Interviewer: The target is the glycine cleavage H-protein from Lentilactobacillus.

Target sequence: MAKVSLWTRIKNFFTGKKQPTLTDAKVKDGIWYAKLPDGNYLLGIDESVYQLMGKITFADFPTQLNNLQVEDDLLDIEGDKSVETLKSPIAGTVIAKNDAIGKDIETLNEPNPQVNWIVKVRPAQ

Starting minibinder: SPDEIELAILEAEFEELYQHRGKIRQGYKEKLKKLAQKARKGDKKAAKEYAKTLAEEKKERAPVDEIQAKILARIEELEALIAARQ

Co-folded model of the target and the binder:
Amino acid sequence: MAKVSLWTRIKNFFTGKKQPTLTDAKVKDGIWYAKLPDGNYLLGIDESVYQLMGKITFADFPTQLNNLQVEDDLLDIEGDKSVETLKSPIAGTVIAKNDAIGKDIETLNEPNPQVNWIVKVRPAQ
Amino acid sequence: SPDEIELAILEAEFEELYQHRGKIRQGYKEKLKKLAQKARKGDKKAAKEYAKTLAEEKKERAPVDEIQAKILARIEELEALIAARQ
Repeated sequence: MAKVSLWTRIKNFFTGKKQPTLTDAKVKDGIWYAKLPDGNYLLGIDESVYQLMGKITFADFPTQLNNLQVEDDLLDIEGDKSVETLKSPIAGTVIAKNDAIGKDIETLNEPNPQVNWIVKVRPAQ
Repeated sequence: SPDEIELAILEAEFEELYQHRGKIRQGYKEKLKKLAQKARKGDKKAAKEYAKTLAEEKKERAPVDEIQAKILARIEELEALIAARQ
């Protein structure tokens, strides 16, 4: 199973849920990232993170994010089995943050892009 | 305006607490990573120590989290008041 769209894999896992269009999503180091129709990117927690971490018990931004460079710290997460700092796969301006980060951890434990996204980024250029 | 001045002060306080929370988390991060690695290899004592260490961090972090949540709630209230006056 070399290349299956992120959305197809999520749909097979969660039948019947409303779904954003995440065609051509890429994954790097625990982050899925996808270009949206408006040209911006949505970044979120890849399903491999839940397998490594167990149940996420804490998540927060390591800084007040405004601008990102590639490999900047993006999200600190702690889980039942491990801790990790996820890093940004792209550079750009952060234009939206998921309000659940730091507030509603149960929502982040759903492997669903509508709820486990982290930031929306206007890419550099 | 007085609301905008209060907002700026609270945003600075929020940032300071955010950094303090980060220092607490950083103080536990390497121990938690090492214990998690051992637990993945089947070390049951490390798995128990991981859970204990995580609970210790949560306890140390809780007073800061509580204050920060109150500041955030006030910031949101001020932003709404300022928007309503525009």

Designer: All structures and binding outcomes here are computer predictions, not measurements.

Interviewer: What does the first trial, R25→E in the binder's first helix, do?

Designer: It is predicted to destabilize the complex. R25 lies against target F58 and forms a salt bridge with target D76, whereas the glutamate variant cannot be placed reliably. An acid facing D76 probably turns attraction into repulsion. The starting design remains the current lead.

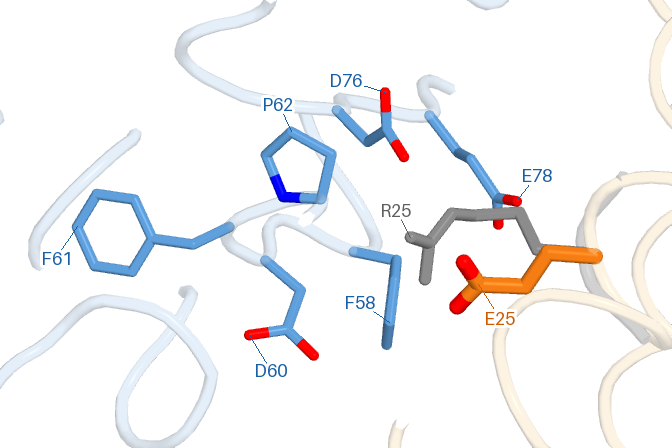
R25→E laid onto the earlier pose near target F58, D60, D76 and E78, with the old side chain gray, the new one orange and target residues blue. The close-ups each come from a single predicted structure, whose polar contacts are dashed; the text counts only contacts that most of the models share.

Interviewer: What about E57→K + L72→D in the second helix?

Designer: Predicted binding is weaker. Binder E57 sits near the like-charged target E78, and binder L72 grazes target K103. Both substitutions look electrostatically sensible, but no dependable pose emerges, so the contacts do not explain the loss or show which is responsible.

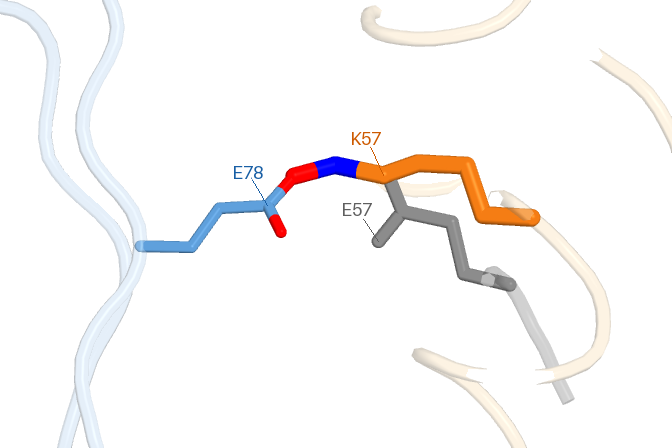
E57→K beside target E78.

Interviewer: How does R25→H fare?

Designer: It is predicted to stabilize the complex and becomes the current lead. Histidine stays against target F58 but gives up target D76. The pose shifts: binder K29 takes over that salt bridge, while binder F14 and Y18 reach target K103 and G102, respectively. Salt bridges to target D60 and K103 disappear, as does Y18's packing against target F61. A compact, largely neutral ring may suit F58 better than arginine, though the rearrangement could also contribute.

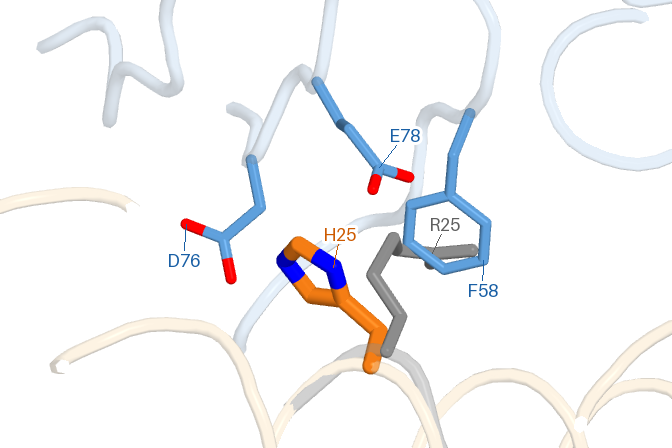
R25→H near target F58, D76 and E78, with the old binder laid onto the new pose.

Interviewer: With H25 in place, what does E79→D do?

Designer: Predicted binding is essentially unchanged, so it is not kept. Neither acid makes a lasting contact with the target, which probably leaves little for the shorter side chain to alter.

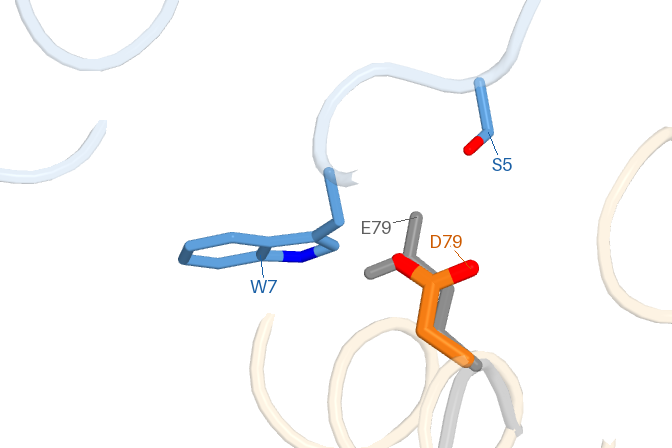
E79→D with target S5 and W7, the old binder laid onto the new pose.

Interviewer: And Y50→F, in the second helix?

Designer: Predicted binding is stronger, making this the current lead. Tyrosine hydrogen-bonds to the backbone of target G79 and S82 and rests along target D80, K81 and S82. Phenylalanine loses those bonds and lies against target K81, S82 and V83. Elsewhere, binder K33 gains a hydrogen bond to target T85, and binder Y18 meets target K103. Perhaps the ring settles more easily beside this loop without a hydroxyl to accommodate.

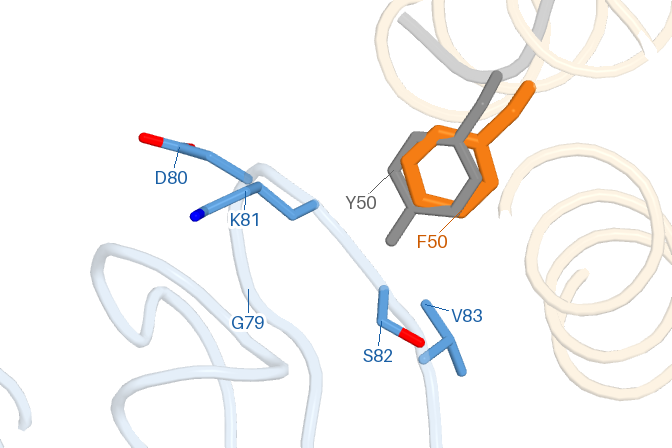
Y50→F beside target G79, D80, K81, S82 and V83.

Interviewer: What happens with R61→L + E79→R?

Designer: The pair is predicted to destabilize the complex greatly. Binder R61 normally leans on target F58 and forms a salt bridge with target E78, while binder E79 only brushes target S5. The variant has no trustworthy pose. Position 61 has more to lose, but this trial cannot separate the two.

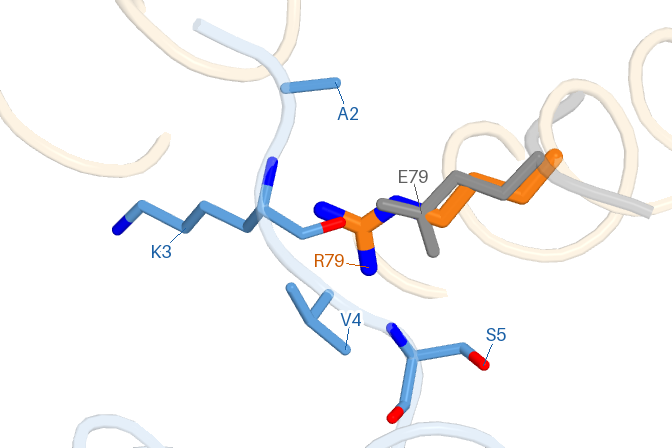
E79→R laid onto the earlier pose near target A2, K3, V4 and S5.

Interviewer: And R61→L alone?

Designer: Predicted binding is again far weaker, with no reliable placement, so this substitution is sufficient for a large loss. Arginine offers both a long, flat-ended side chain to target F58 and a positive charge to target E78. Leucine lacks the reach and the charge, which is the likely problem.

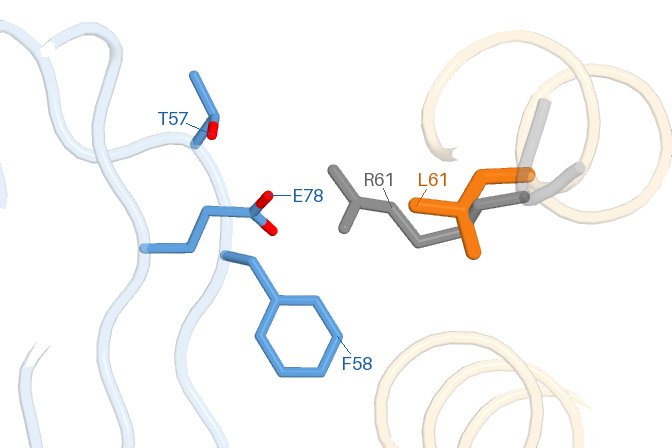
R61→L near target T57, F58 and E78.

Interviewer: Back on the first helix, what does K33→S do?

Designer: It weakens predicted binding. Lysine runs along target V83 and hydrogen-bonds to target T85, while serine hardly reaches V83. Binder F50 gains contact with target D80, and binder R61 bonds to the backbone of target T57, without making up the difference. This strand may prefer a long or positive neighbor, and serine also tends to support helices poorly.

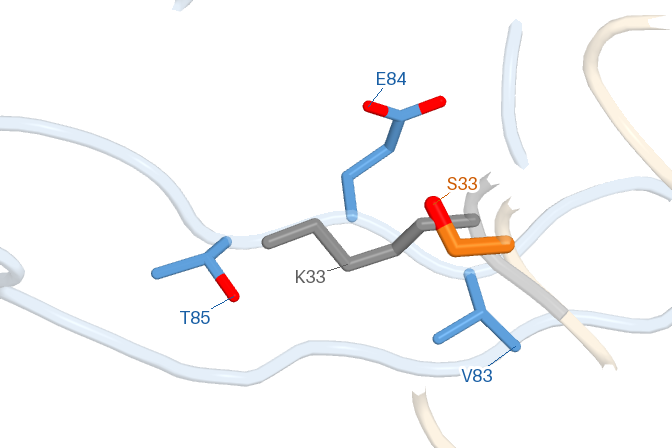
K33→S beside target V83, E84 and T85.

Interviewer: How about R21→K?

Designer: That is predicted to stabilize the complex, and it joins H25 and F50 in the current lead. Lysine keeps the contact with target F58 but drops arginine's hydrogen bond to the backbone of target G102. Binder F14, Y18 and H25 gain contacts with target G102, F58 and V83, respectively, while binder Y18 and K29 lose packing against target K103 and D76. The slimmer tip may let its neighbors fit better around F58.

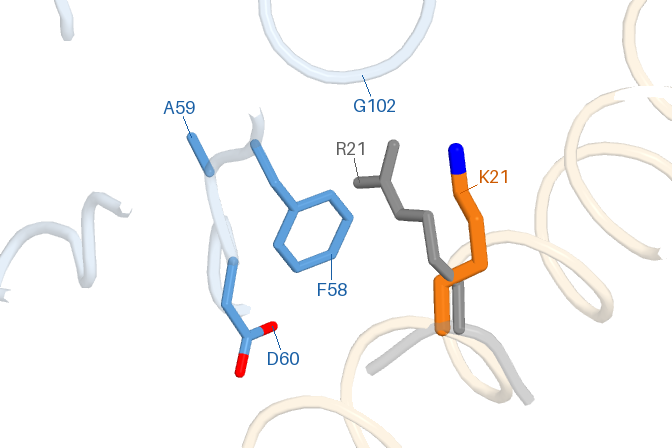
R21→K near target F58, A59, D60 and G102.

Interviewer: What comes of K58→W + R61→N?

Designer: Predicted binding is weaker. At binder position 58, tryptophan preserves contact with target T57 but trades a salt bridge to target D80 for a hydrogen bond to target E78. Binder N61 holds neither of arginine's partners, target F58 and E78, and binder F50 loses target D80. Removing R61 is a plausible cause, although tryptophan's own effect is unknown.

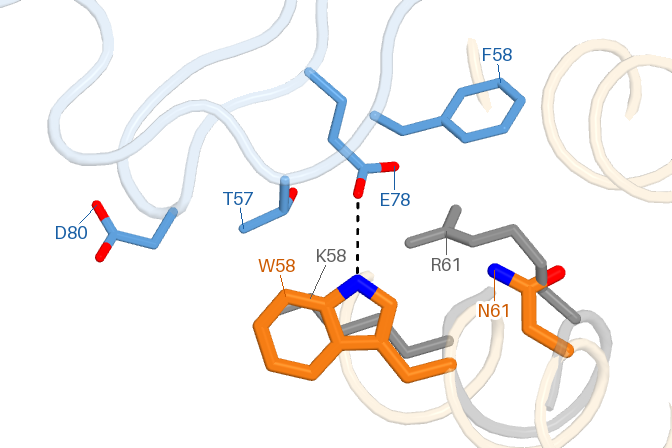
K58→W + R61→N near target T57, F58, E78 and D80.

Interviewer: What does R61→L do now that the binder carries K21?

Designer: It is still predicted to destabilize the complex severely. This time there is a pose to inspect: leucine only skims target F58, and the salt bridge to target E78 is gone. Binder Y18, H25 and K58 also lose their respective contacts with target F58, V83 and T57, suggesting that R61 helps seat both helices.

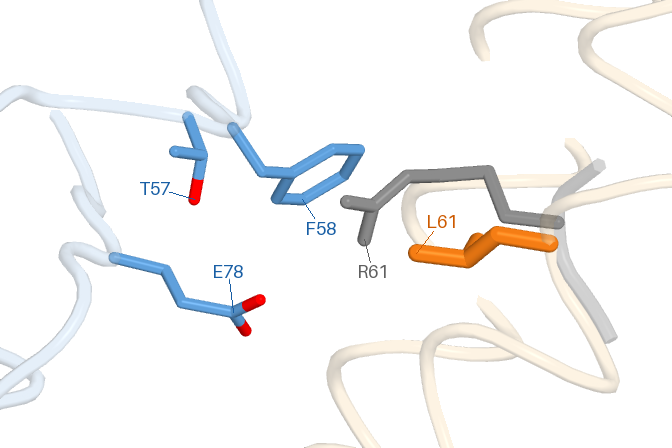
R61→L beside target T57, F58 and E78.

Interviewer: And H25→L + R40→L?

Designer: Together they strengthen predicted binding, and both enter the current lead. Binder L25 retains target F58 but loses target V83 and histidine's hydrogen bond to target E78. Binder L40 retains target L52 while giving up a hydrogen bond to target S82 and a salt bridge to target E84. Binder F14 also leaves target K103. Matching nonpolar partners with leucine may avoid the cost of stripping water from polar groups, but neither substitution can be credited alone.

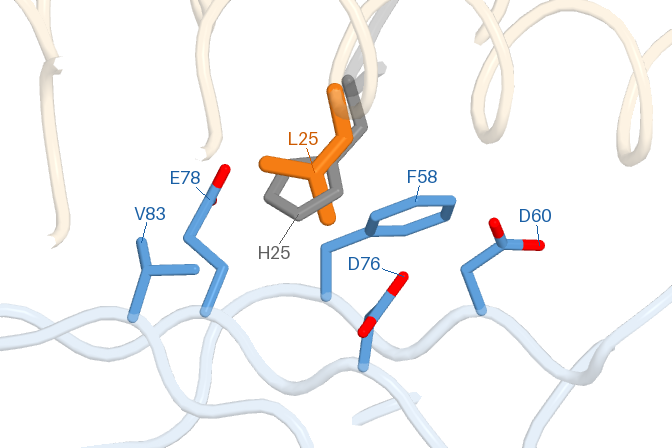
H25→L among target F58, D60, D76, E78 and V83.

Interviewer: How does L40→F + F50→W compare?

Designer: Predicted binding is much weaker. Binder F40 has no steady hold on target L52. Binder W50 still lies along target D80, K81 and S82, but nearby binder L54 and K58 lose D80, and K58 also loses target T57. Binder F14 does regain target K103. The larger rings may disturb the fit at this end, though either could be responsible.

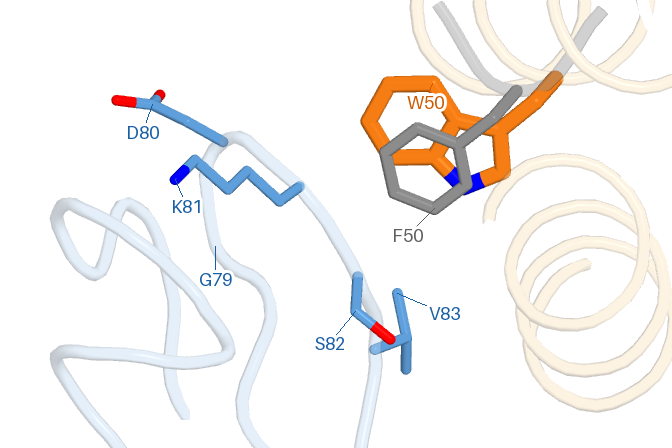
F50→W beside target G79, D80, K81, S82 and V83.

Interviewer: What about G22→K, in the first helix?

Designer: It is predicted to destabilize the complex substantially. Glycine makes only glancing contact with target F58 and D60. Lysine reaches target D60 and P62, forming a salt bridge to D60 and a hydrogen bond to the backbone of target F61, while binder F14 loses target G102. These contacts do not account for such a loss. Possibly the helix needs a very small residue here to sit comfortably.

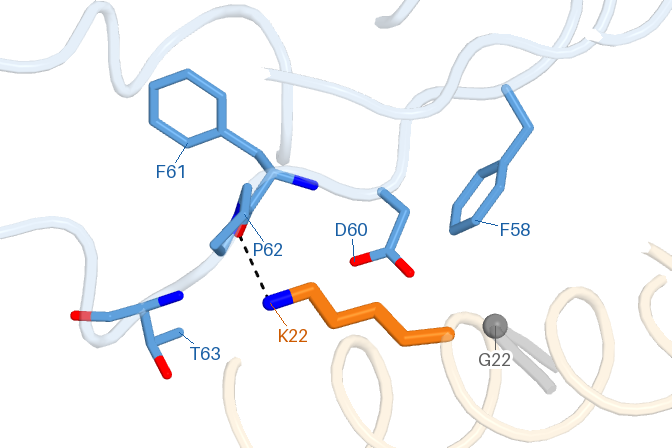
G22→K near target F58, D60, F61, P62 and T63.

Interviewer: And K21→E + G22→Y?

Designer: Predicted binding falls sharply. Binder E21 still meets target F58, binder Y22 and Y18 lie against target D60, and binder K29 gains a hydrogen bond to target T85. Bulk at position 22 may again be unwelcome, or the new acid may be repelled by D60. The trial cannot distinguish these.

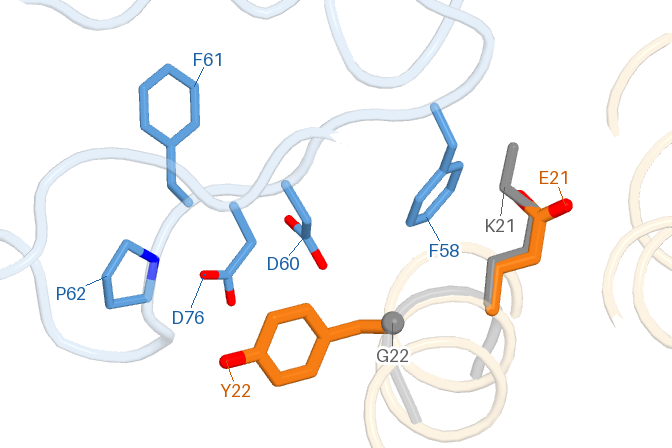
K21→E + G22→Y near target F58, D60, F61, P62 and D76, with the old binder laid onto the new pose.

Interviewer: What does L25→F do?

Designer: Predicted binding stays about level, so L25 remains. Leucine contacts target F58, while phenylalanine also spreads over target D60, D76, E78 and V83, and binder F14 regains target K103. Much of the added surface is acidic, which may offer a nonpolar ring little benefit.

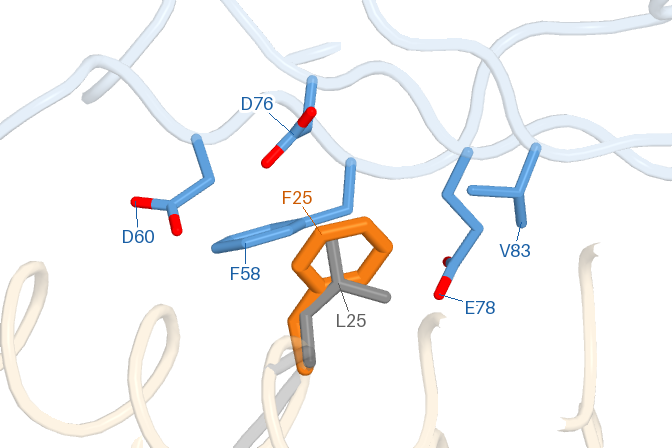
L25→F among target F58, D60, D76, E78 and V83, with the old binder laid onto the new pose.

Interviewer: How does K33→R fare?

Designer: It makes no appreciable difference to predicted binding and is not kept. Lysine lies along target V83 and E84 and bonds to target T85. Arginine merely brushes V83, but binder K29 picks up T85 and binder F14 meets target K103. Compared with serine, this suggests that length or charge matters more than lysine's exact contacts, or that K29 compensates.

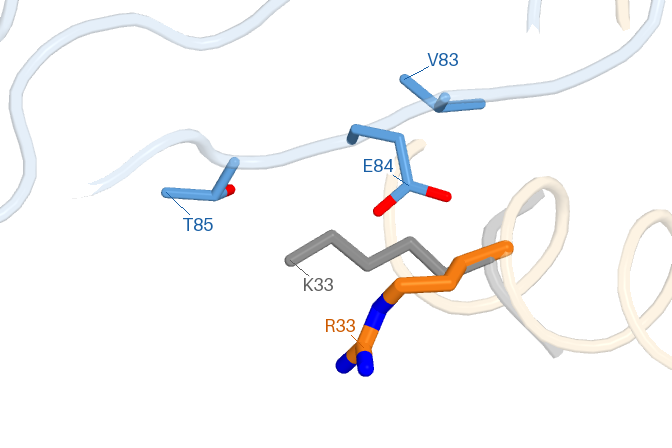
K33→R beside target V83, E84 and T85.

Interviewer: And E57→L?

Designer: The complex is predicted to be about as stable as before, so E57 stays. Leucine removes the like charge near target E78 but scarcely contacts that residue, while binder F14 again reaches target K103. The apparent repulsion probably costs little.

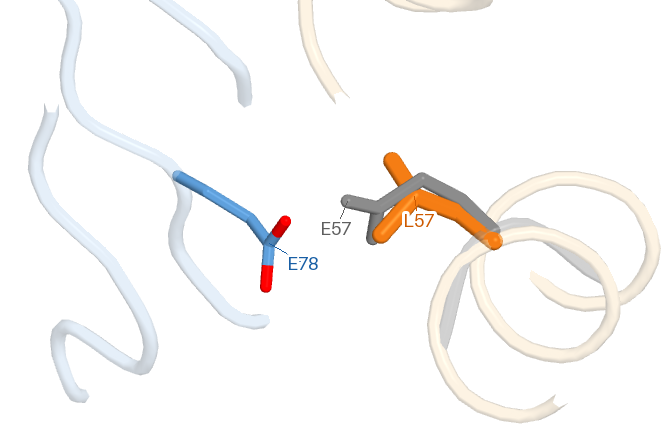
E57→L beside target E78.

Interviewer: What happens with K21→W + A36→E?

Designer: Predicted binding is far weaker. In the current lead, binder K21 rests on target F58 and binder A36 on target S82, but the variant yields no credible pose. Tryptophan could crowd F58, or glutamate could fit poorly in alanine's small space near target E84. Neither explanation is tested separately.

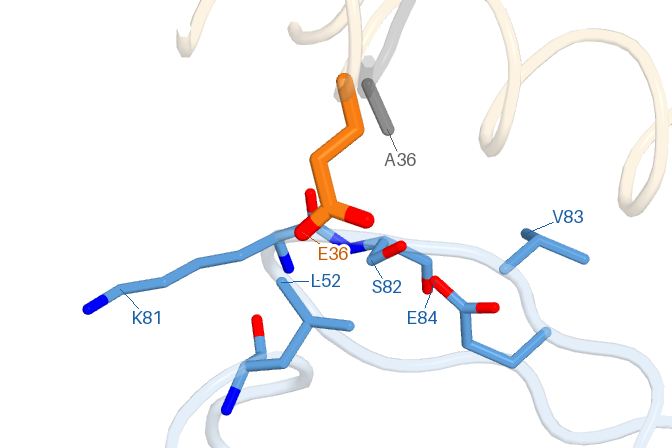
A36→E laid onto the earlier pose near target L52, K81, S82, V83 and E84.

Interviewer: Which design ranks best overall?

Designer: The one carrying R21→K + R25→L + R40→L + Y50→F, whose predicted binding is far stronger than that of the starting design.

Its sequence: SPDEIELAILEAEFEELYQHKGKILQGYKEKLKKLAQKALKGDKKAAKEFAKTLAEEKKERAPVDEIQAKILARIEELEALIAARQ

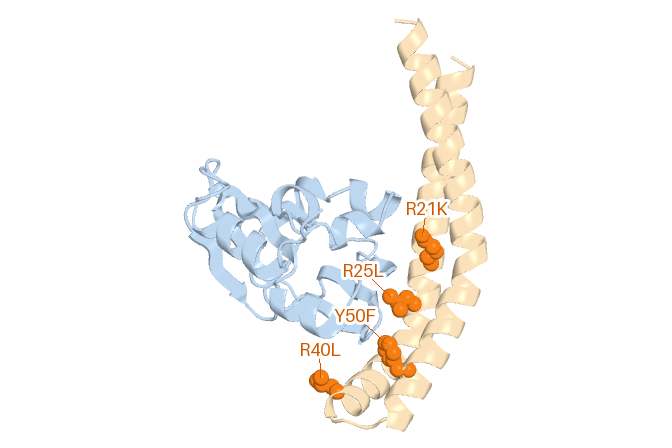
The whole final complex, with the target pale blue, the binder pale orange and side chains that differ from the start as orange spheres.

Interviewer: What does this target want from a binder?

Designer: The predictions favor surrounding target F58 with binder Y18, K21, L25 and R61. Arginine at 61, which also pairs with target E78, has the clearest support. Lysine is preferred to arginine at 21, and position 25 favors an uncharged side chain, with leucine and phenylalanine about equal.

Farther along, they favor phenylalanine at binder position 50 against target D80 through S82, and a long, positive residue at 33 near target V83. Leucine at 40 against target L52 is supported only together with L25. Binder K29 and K58 supply modelled salt bridges to target D76 and D80, though neither is varied alone.

The predictions argue against replacing binder R61, putting an acid at 25, shortening 33 to serine or placing a large side chain at 22. Larger rings at 40 and 50, tryptophan or glutamate at 21, and glutamate at 36 are also suspect, but only from paired substitutions. Across the site, a side chain's fit appears to matter more than how many contacts it adds.